Biochemist: This site mixes acidic and basic side chains with exposed hydrophobic ones, so a binder must cover greasy surface while satisfying charges of both signs. What are the molecules?

Structural biologist: The target is an archaeal DUF371 domain-containing protein, and the binder is a nanobody, numbered sequentially. Every structure and binding effect here is computed, not measured.

Biochemist: The target reads: MEITIVGTGHKNINATHKTTLEITKEPYLTPTGDCIVGINIDKSMVDFSEEIREKIRSSDKIIVEIIVGDLKETIVGKGHKDLILNHPTDIVIRKSNFICPRTLIINADKSANDLNREIVERLKKGENLIFKIIIL

The starting nanobody reads: QVQLVESGGGLVQPGGRLRLSCAASGFTSPIEGTQWYRQSPGTERELVAAIENAGGYTDYGDSVKGRFTISRDNAKTTVYLEMNSLKPEDTATYYCSAVEGIEQYWGRGTQVTVSS

That is our first reference, the best design so far. I can only afford variants that improve binding. Does G to K at position 55 with Y to R at 57, both in CDR2, qualify?

Structural biologist: G55 has no steady contact, and Y57 rests against target R102. The pair qualifies: predicted binding rises, making this the reference. R57 still lies against R102 but also forms salt bridges with target E22 and D90, while K55 grazes E22. Binder D59 replaces E52 as R102's ionic partner. Pairing with the acids probably outweighs repulsion from target R94 and R102, though neither mutation is tested alone.

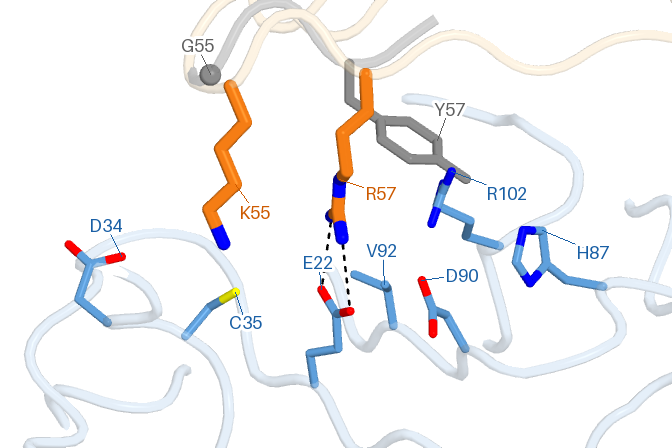
G55K and Y57R near target E22, D90 and R102, with old side chains gray, new ones orange and target residues blue. Only one of the repeated predictions is pictured each time, with dashes for its possible hydrogen bonds; some don't hold up in repeat predictions, and the text doesn't count them.

Biochemist: Is E to W at position 32 in CDR1, with T to E at 58 in CDR2, a gain or a loss?

Structural biologist: E32 lies against target S96 and F98; T58 brushes target R102. Seemingly a large loss, with no reliable binding mode predicted. Tryptophan may be too bulky, but either mutation could be responsible.

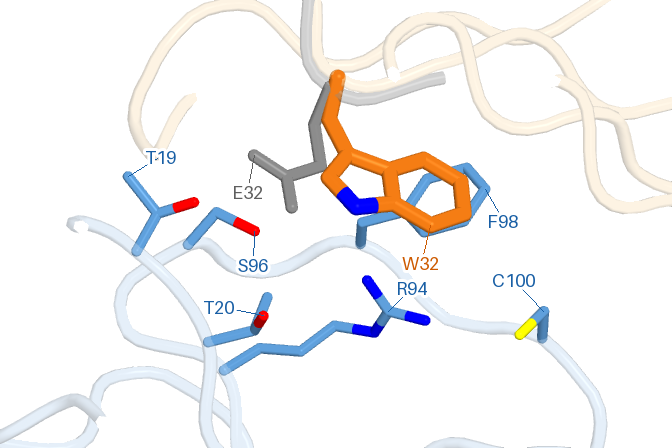
E32W overlaid on the reference pose, near target S96 and F98.

Biochemist: Could E to K at position 32, with I to L at 102 in CDR3, tighten the hold?

Structural biologist: Besides E32's packing, this involves I102, whose backbone hydrogen-bonds to target N97. No, the predicted hold is far looser, and the placement uncertain. Lysine near target R94 may be repelled.

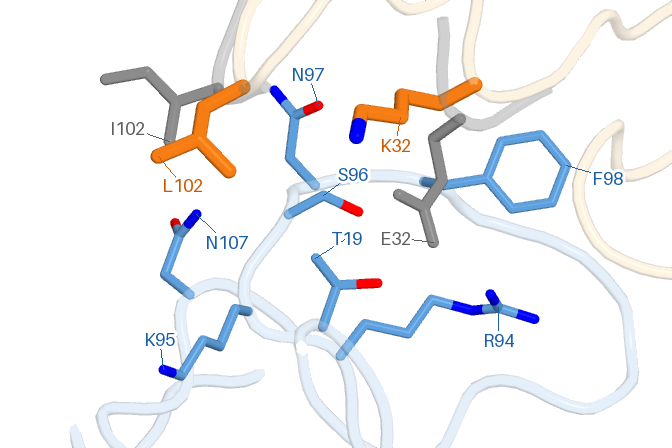
I102L and E32K overlaid on the reference pose, near target R94, N97 and F98.

Biochemist: Does G to W at position 33 in CDR1 earn its place?

Structural biologist: G33 just grazes target F98. It doesn't; predicted binding collapses, leaving no trustworthy pose. There is probably no room for an indole beside that ring.

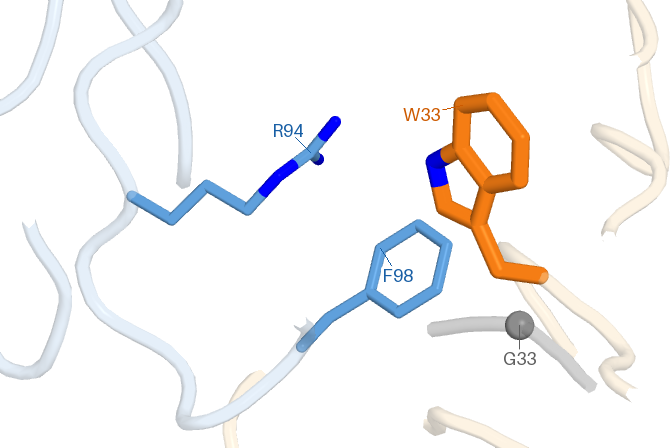
G33W beside target R94 and F98.

Biochemist: Gain or loss for E to T at position 32 with D to T at 59?

Structural biologist: E32 covers target S96 and F98; D59, in CDR2, touches target P101 and pairs with R102. A heavy predicted loss, without a dependable pose. Removing two acids facing a basic patch plausibly costs attraction.

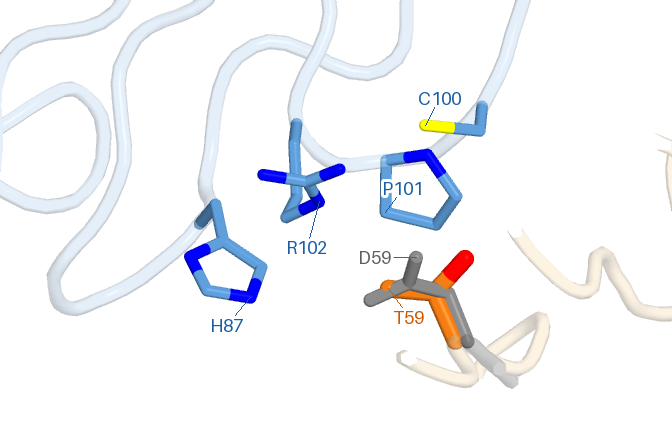
D59T near target P101 and R102.

Biochemist: Could I to T at position 102 alone strengthen the grip?

Structural biologist: I102 contributes that backbone bond to target N97. Yes, the modelled grip is tighter, and this becomes the reference. T102 makes the same bond, so contacts don't explain the gain. A small polar group may suit this exposed spot.

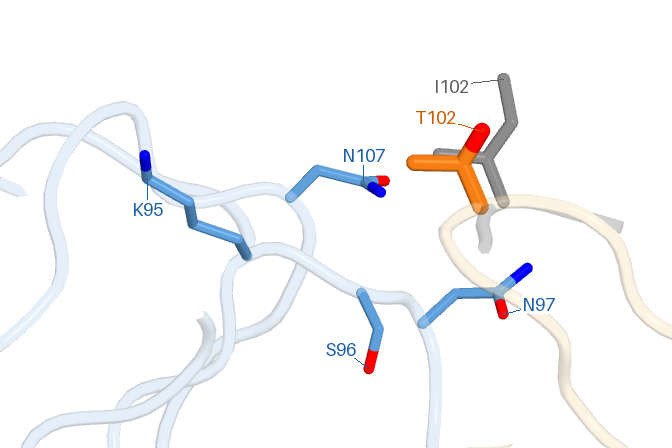
I102T near target S96 and N97.

Biochemist: Is V to Y at position 99 with T to L at 102, both in CDR3, worth paying for?

Structural biologist: V99 nestles against target N97 and F98, and T102 bonds to N97. No, predicted binding falls sharply, with no convincing pose. Both side chains grow, possibly crowding the loop.

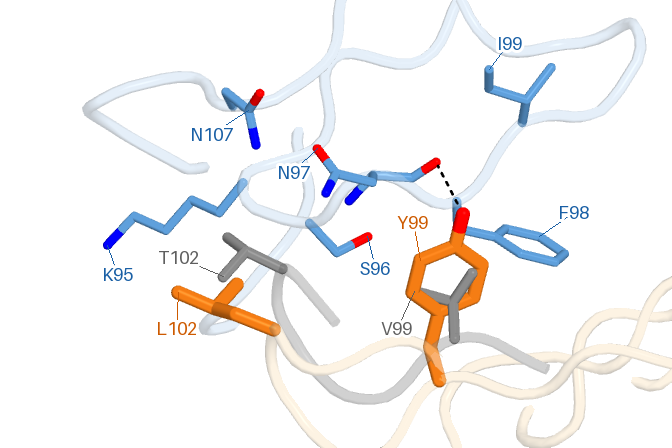
V99Y and T102L near target N97 and F98.

Biochemist: Which way does V to Y at position 99 go with G to S at 101?

Structural biologist: Alongside V99's packing, G101 makes a backbone-to-backbone hydrogen bond with target N97. Toward a large predicted loss, with the binder's position unresolved. Either mutation might disturb that close approach.

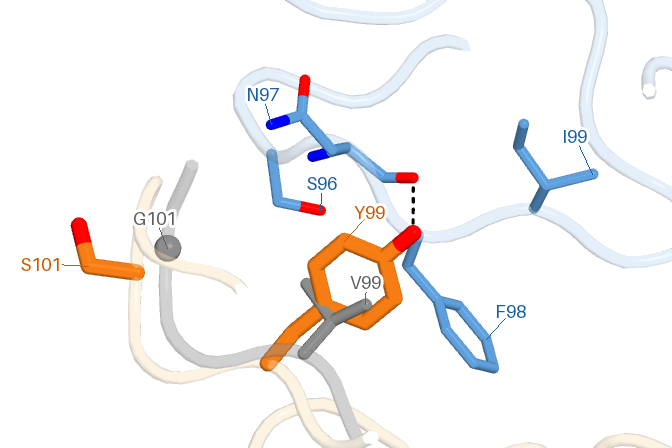
V99Y and G101S near target N97 and F98.

Biochemist: Could V to Y at position 99 hold tighter by itself?

Structural biologist: Only the valine against target N97 and F98 changes. No, the computed hold is much looser. Y99 touches both and hydrogen-bonds to N97's backbone, and binder E32 gains a salt bridge to target R94, but binder G101 loses its bond to N97. The ring seemingly displaces CDR3, which could account for the paired failures too.

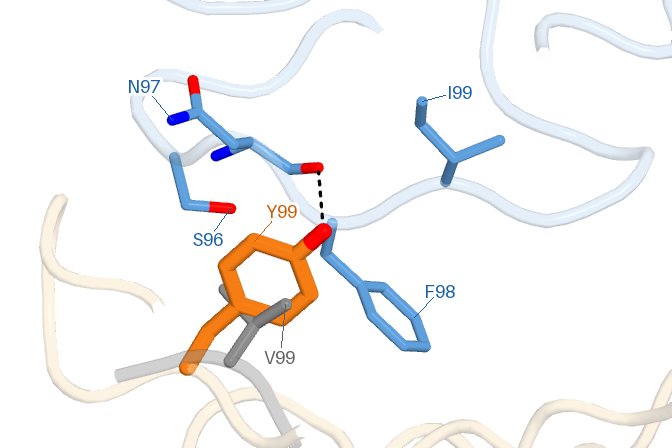
V99Y against target N97 and F98.

Biochemist: Does E to R at position 32 with G to L at 33 make the cut?

Structural biologist: Both adjoin target F98, and E32 now also hydrogen-bonds to target T19. It doesn't; predicted binding plunges and no pose is credible. Charge reversal and crowding are both plausible causes.

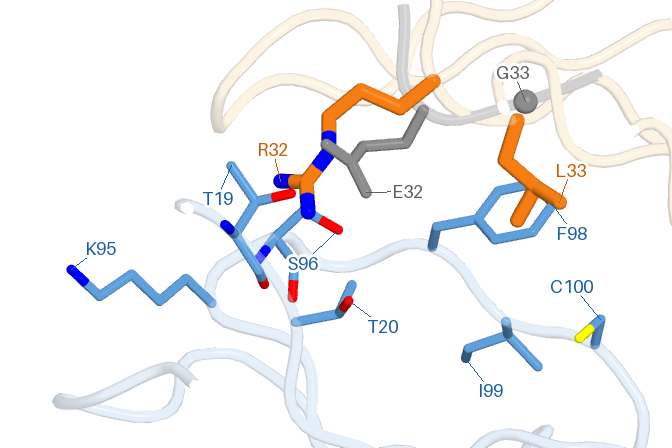
E32R and G33L overlaid on the reference pose, near target T19 and F98.

Biochemist: How would you call V to Y at position 99 with G to D at 101?

Structural biologist: Both original residues contact target N97, and V99 also meets F98. A large predicted loss, with no settled pose. Tyrosine alone is already costly, so aspartate's effect is unclear.

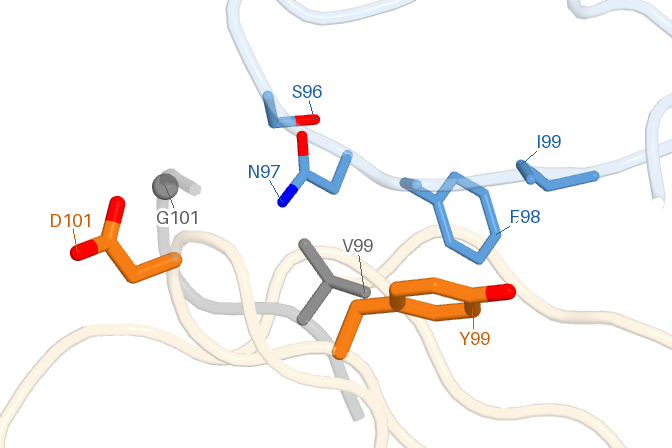
V99Y and G101D near target N97 and F98.

Biochemist: Might G to D at position 33 secure the binder better?

Structural biologist: The glycine only skims target F98. No, the predicted hold is far weaker. D33 presses on F98, but binder E32 loses its packing and binder Q35 its hydrogen bond to target I99's backbone. A new salt bridge from binder E44 to target K81 doesn't compensate. Even a modest side chain apparently pushes its neighbours away.

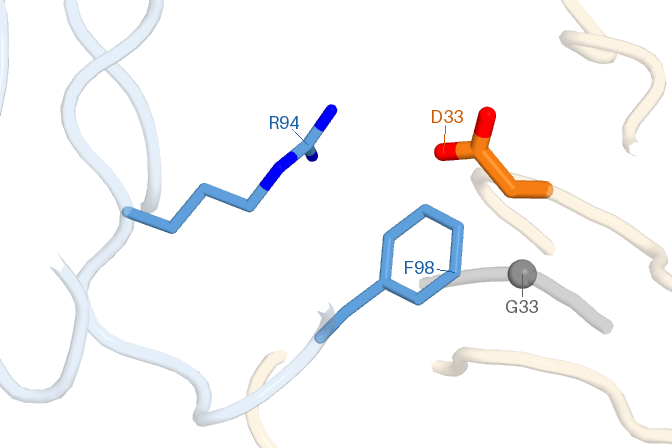
G33D beside target R94 and F98.

Biochemist: Would V to H at position 99 with E to D at 103 justify the expense?

Structural biologist: V99 sits against target N97 and F98; E103, also in CDR3, brushes N97. No, predicted binding drops steeply, without a reliable pose. Histidine may fit as poorly as tyrosine, though its effect isn't isolated.

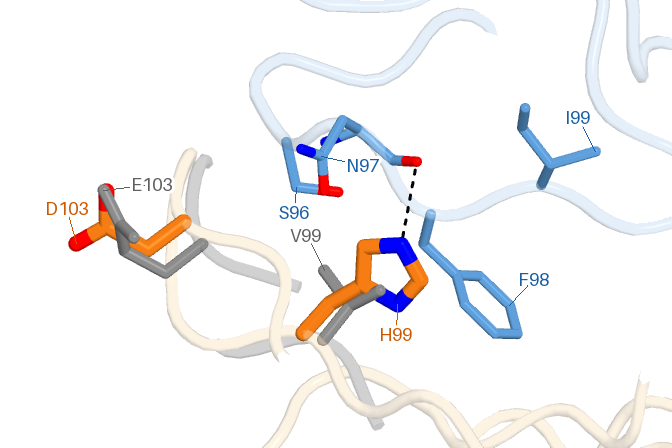
V99H and E103D near target N97 and F98.

Biochemist: Is I to M at position 51 in CDR2, with E to A at 103, a gain or a loss?

Structural biologist: I51 hardly reaches target F98, and E103 hardly reaches N97. Seemingly a gain in predicted binding, and the new reference. Both replacements remain peripheral, while binder E52 adds packing against target R94. The effect may be indirect, and neither mutation can be singled out.

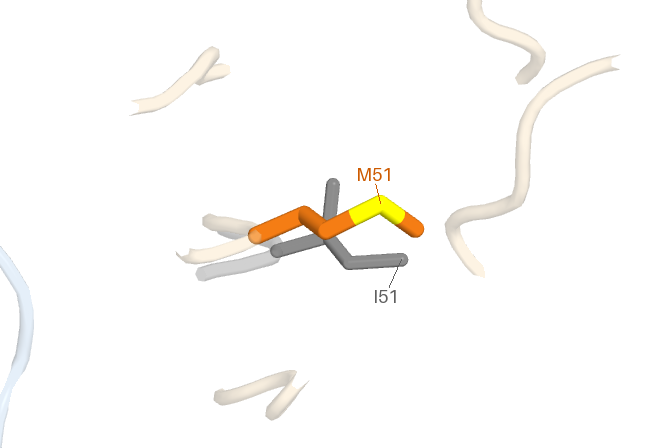
I51M, with no target residue close enough to draw.

Biochemist: Could G to S at position 101 with T to L at 102 improve the hold?

Structural biologist: Both use their backbones to bond with target N97. No, the modelled hold is looser. Both bonds survive, and L102 adds contact with target S96, so the contacts don't explain the decline.

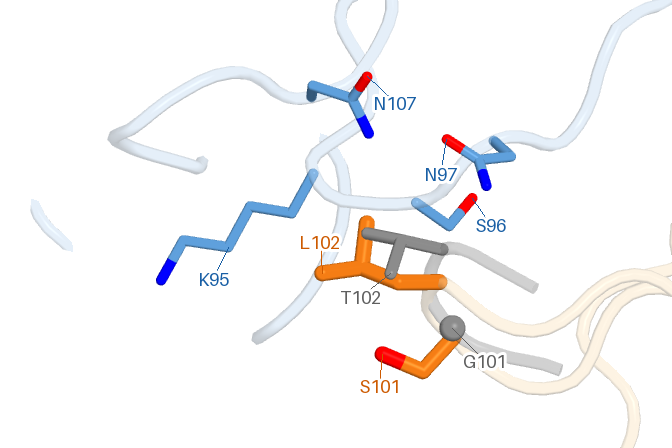
G101S and T102L near target S96 and N97.

Biochemist: Does E to M at position 52 in CDR2, with A to L at 103, merit the cost?

Structural biologist: E52 lies against target F98 and forms a salt bridge with R94; A103 grazes target N97. It doesn't; predicted binding falls a long way. M52 keeps only the F98 contact, and L103 has no steady partner. Despite extra packing elsewhere, losing the salt bridge probably hurts, though both mutations could contribute.

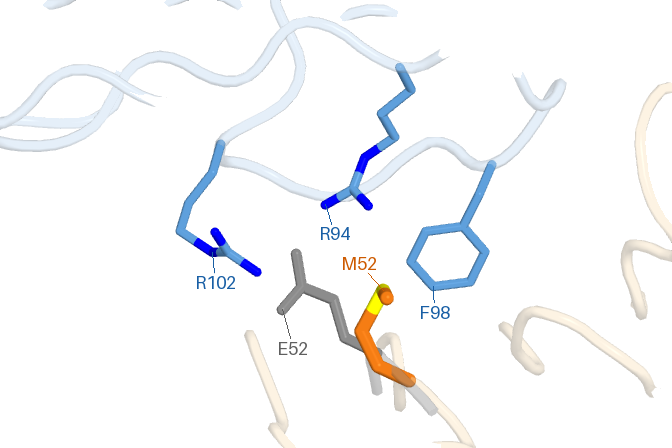
E52M near target R94, F98 and R102.

Biochemist: Which design comes out best?

Structural biologist: The one carrying I to M at 51, G to K at 55, Y to R at 57, I to T at 102 and E to A at 103. Its predicted binding far exceeds the starting design's, with a confidently modelled interface.

Its sequence is: QVQLVESGGGLVQPGGRLRLSCAASGFTSPIEGTQWYRQSPGTERELVAAMENAKGRTDYGDSVKGRFTISRDNAKTTVYLEMNSLKPEDTATYYCSAVEGTAQYWGRGTQVTVSS

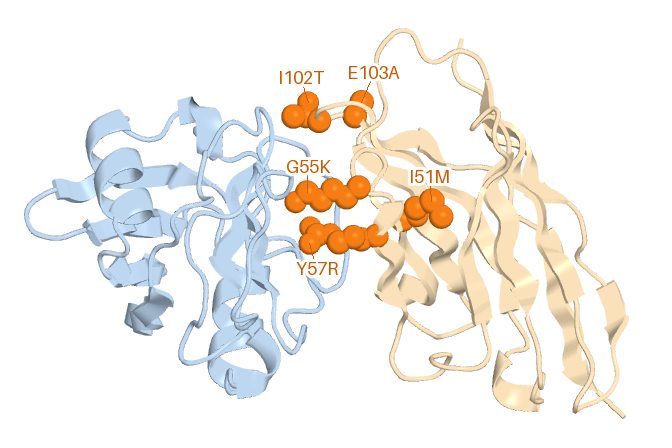
The final complex, target pale blue and binder pale orange, with side chains that differ from the start as orange spheres.

Biochemist: So what does this target want?

Structural biologist: The predictions favor a close fit around target F98, built from binder E32, Q35, E52 and the compact V99, with glycine leaving room at 33. Binder G101 and a small polar T102 hold target N97 through their backbones, while alanine suffices at 103.

They also favor matched charges: binder K55 and R57 facing target E22, with R57 reaching D90, and binder acids at 52 and 59 facing target R94 and R102. In the framework, binder R45 pairs with target D82 throughout.

Avoid side chains at binder position 33 and rings at 99. Be wary of removing the acids at 32, 52 and 59, or putting leucine at 102, although those mutations appear only in combinations.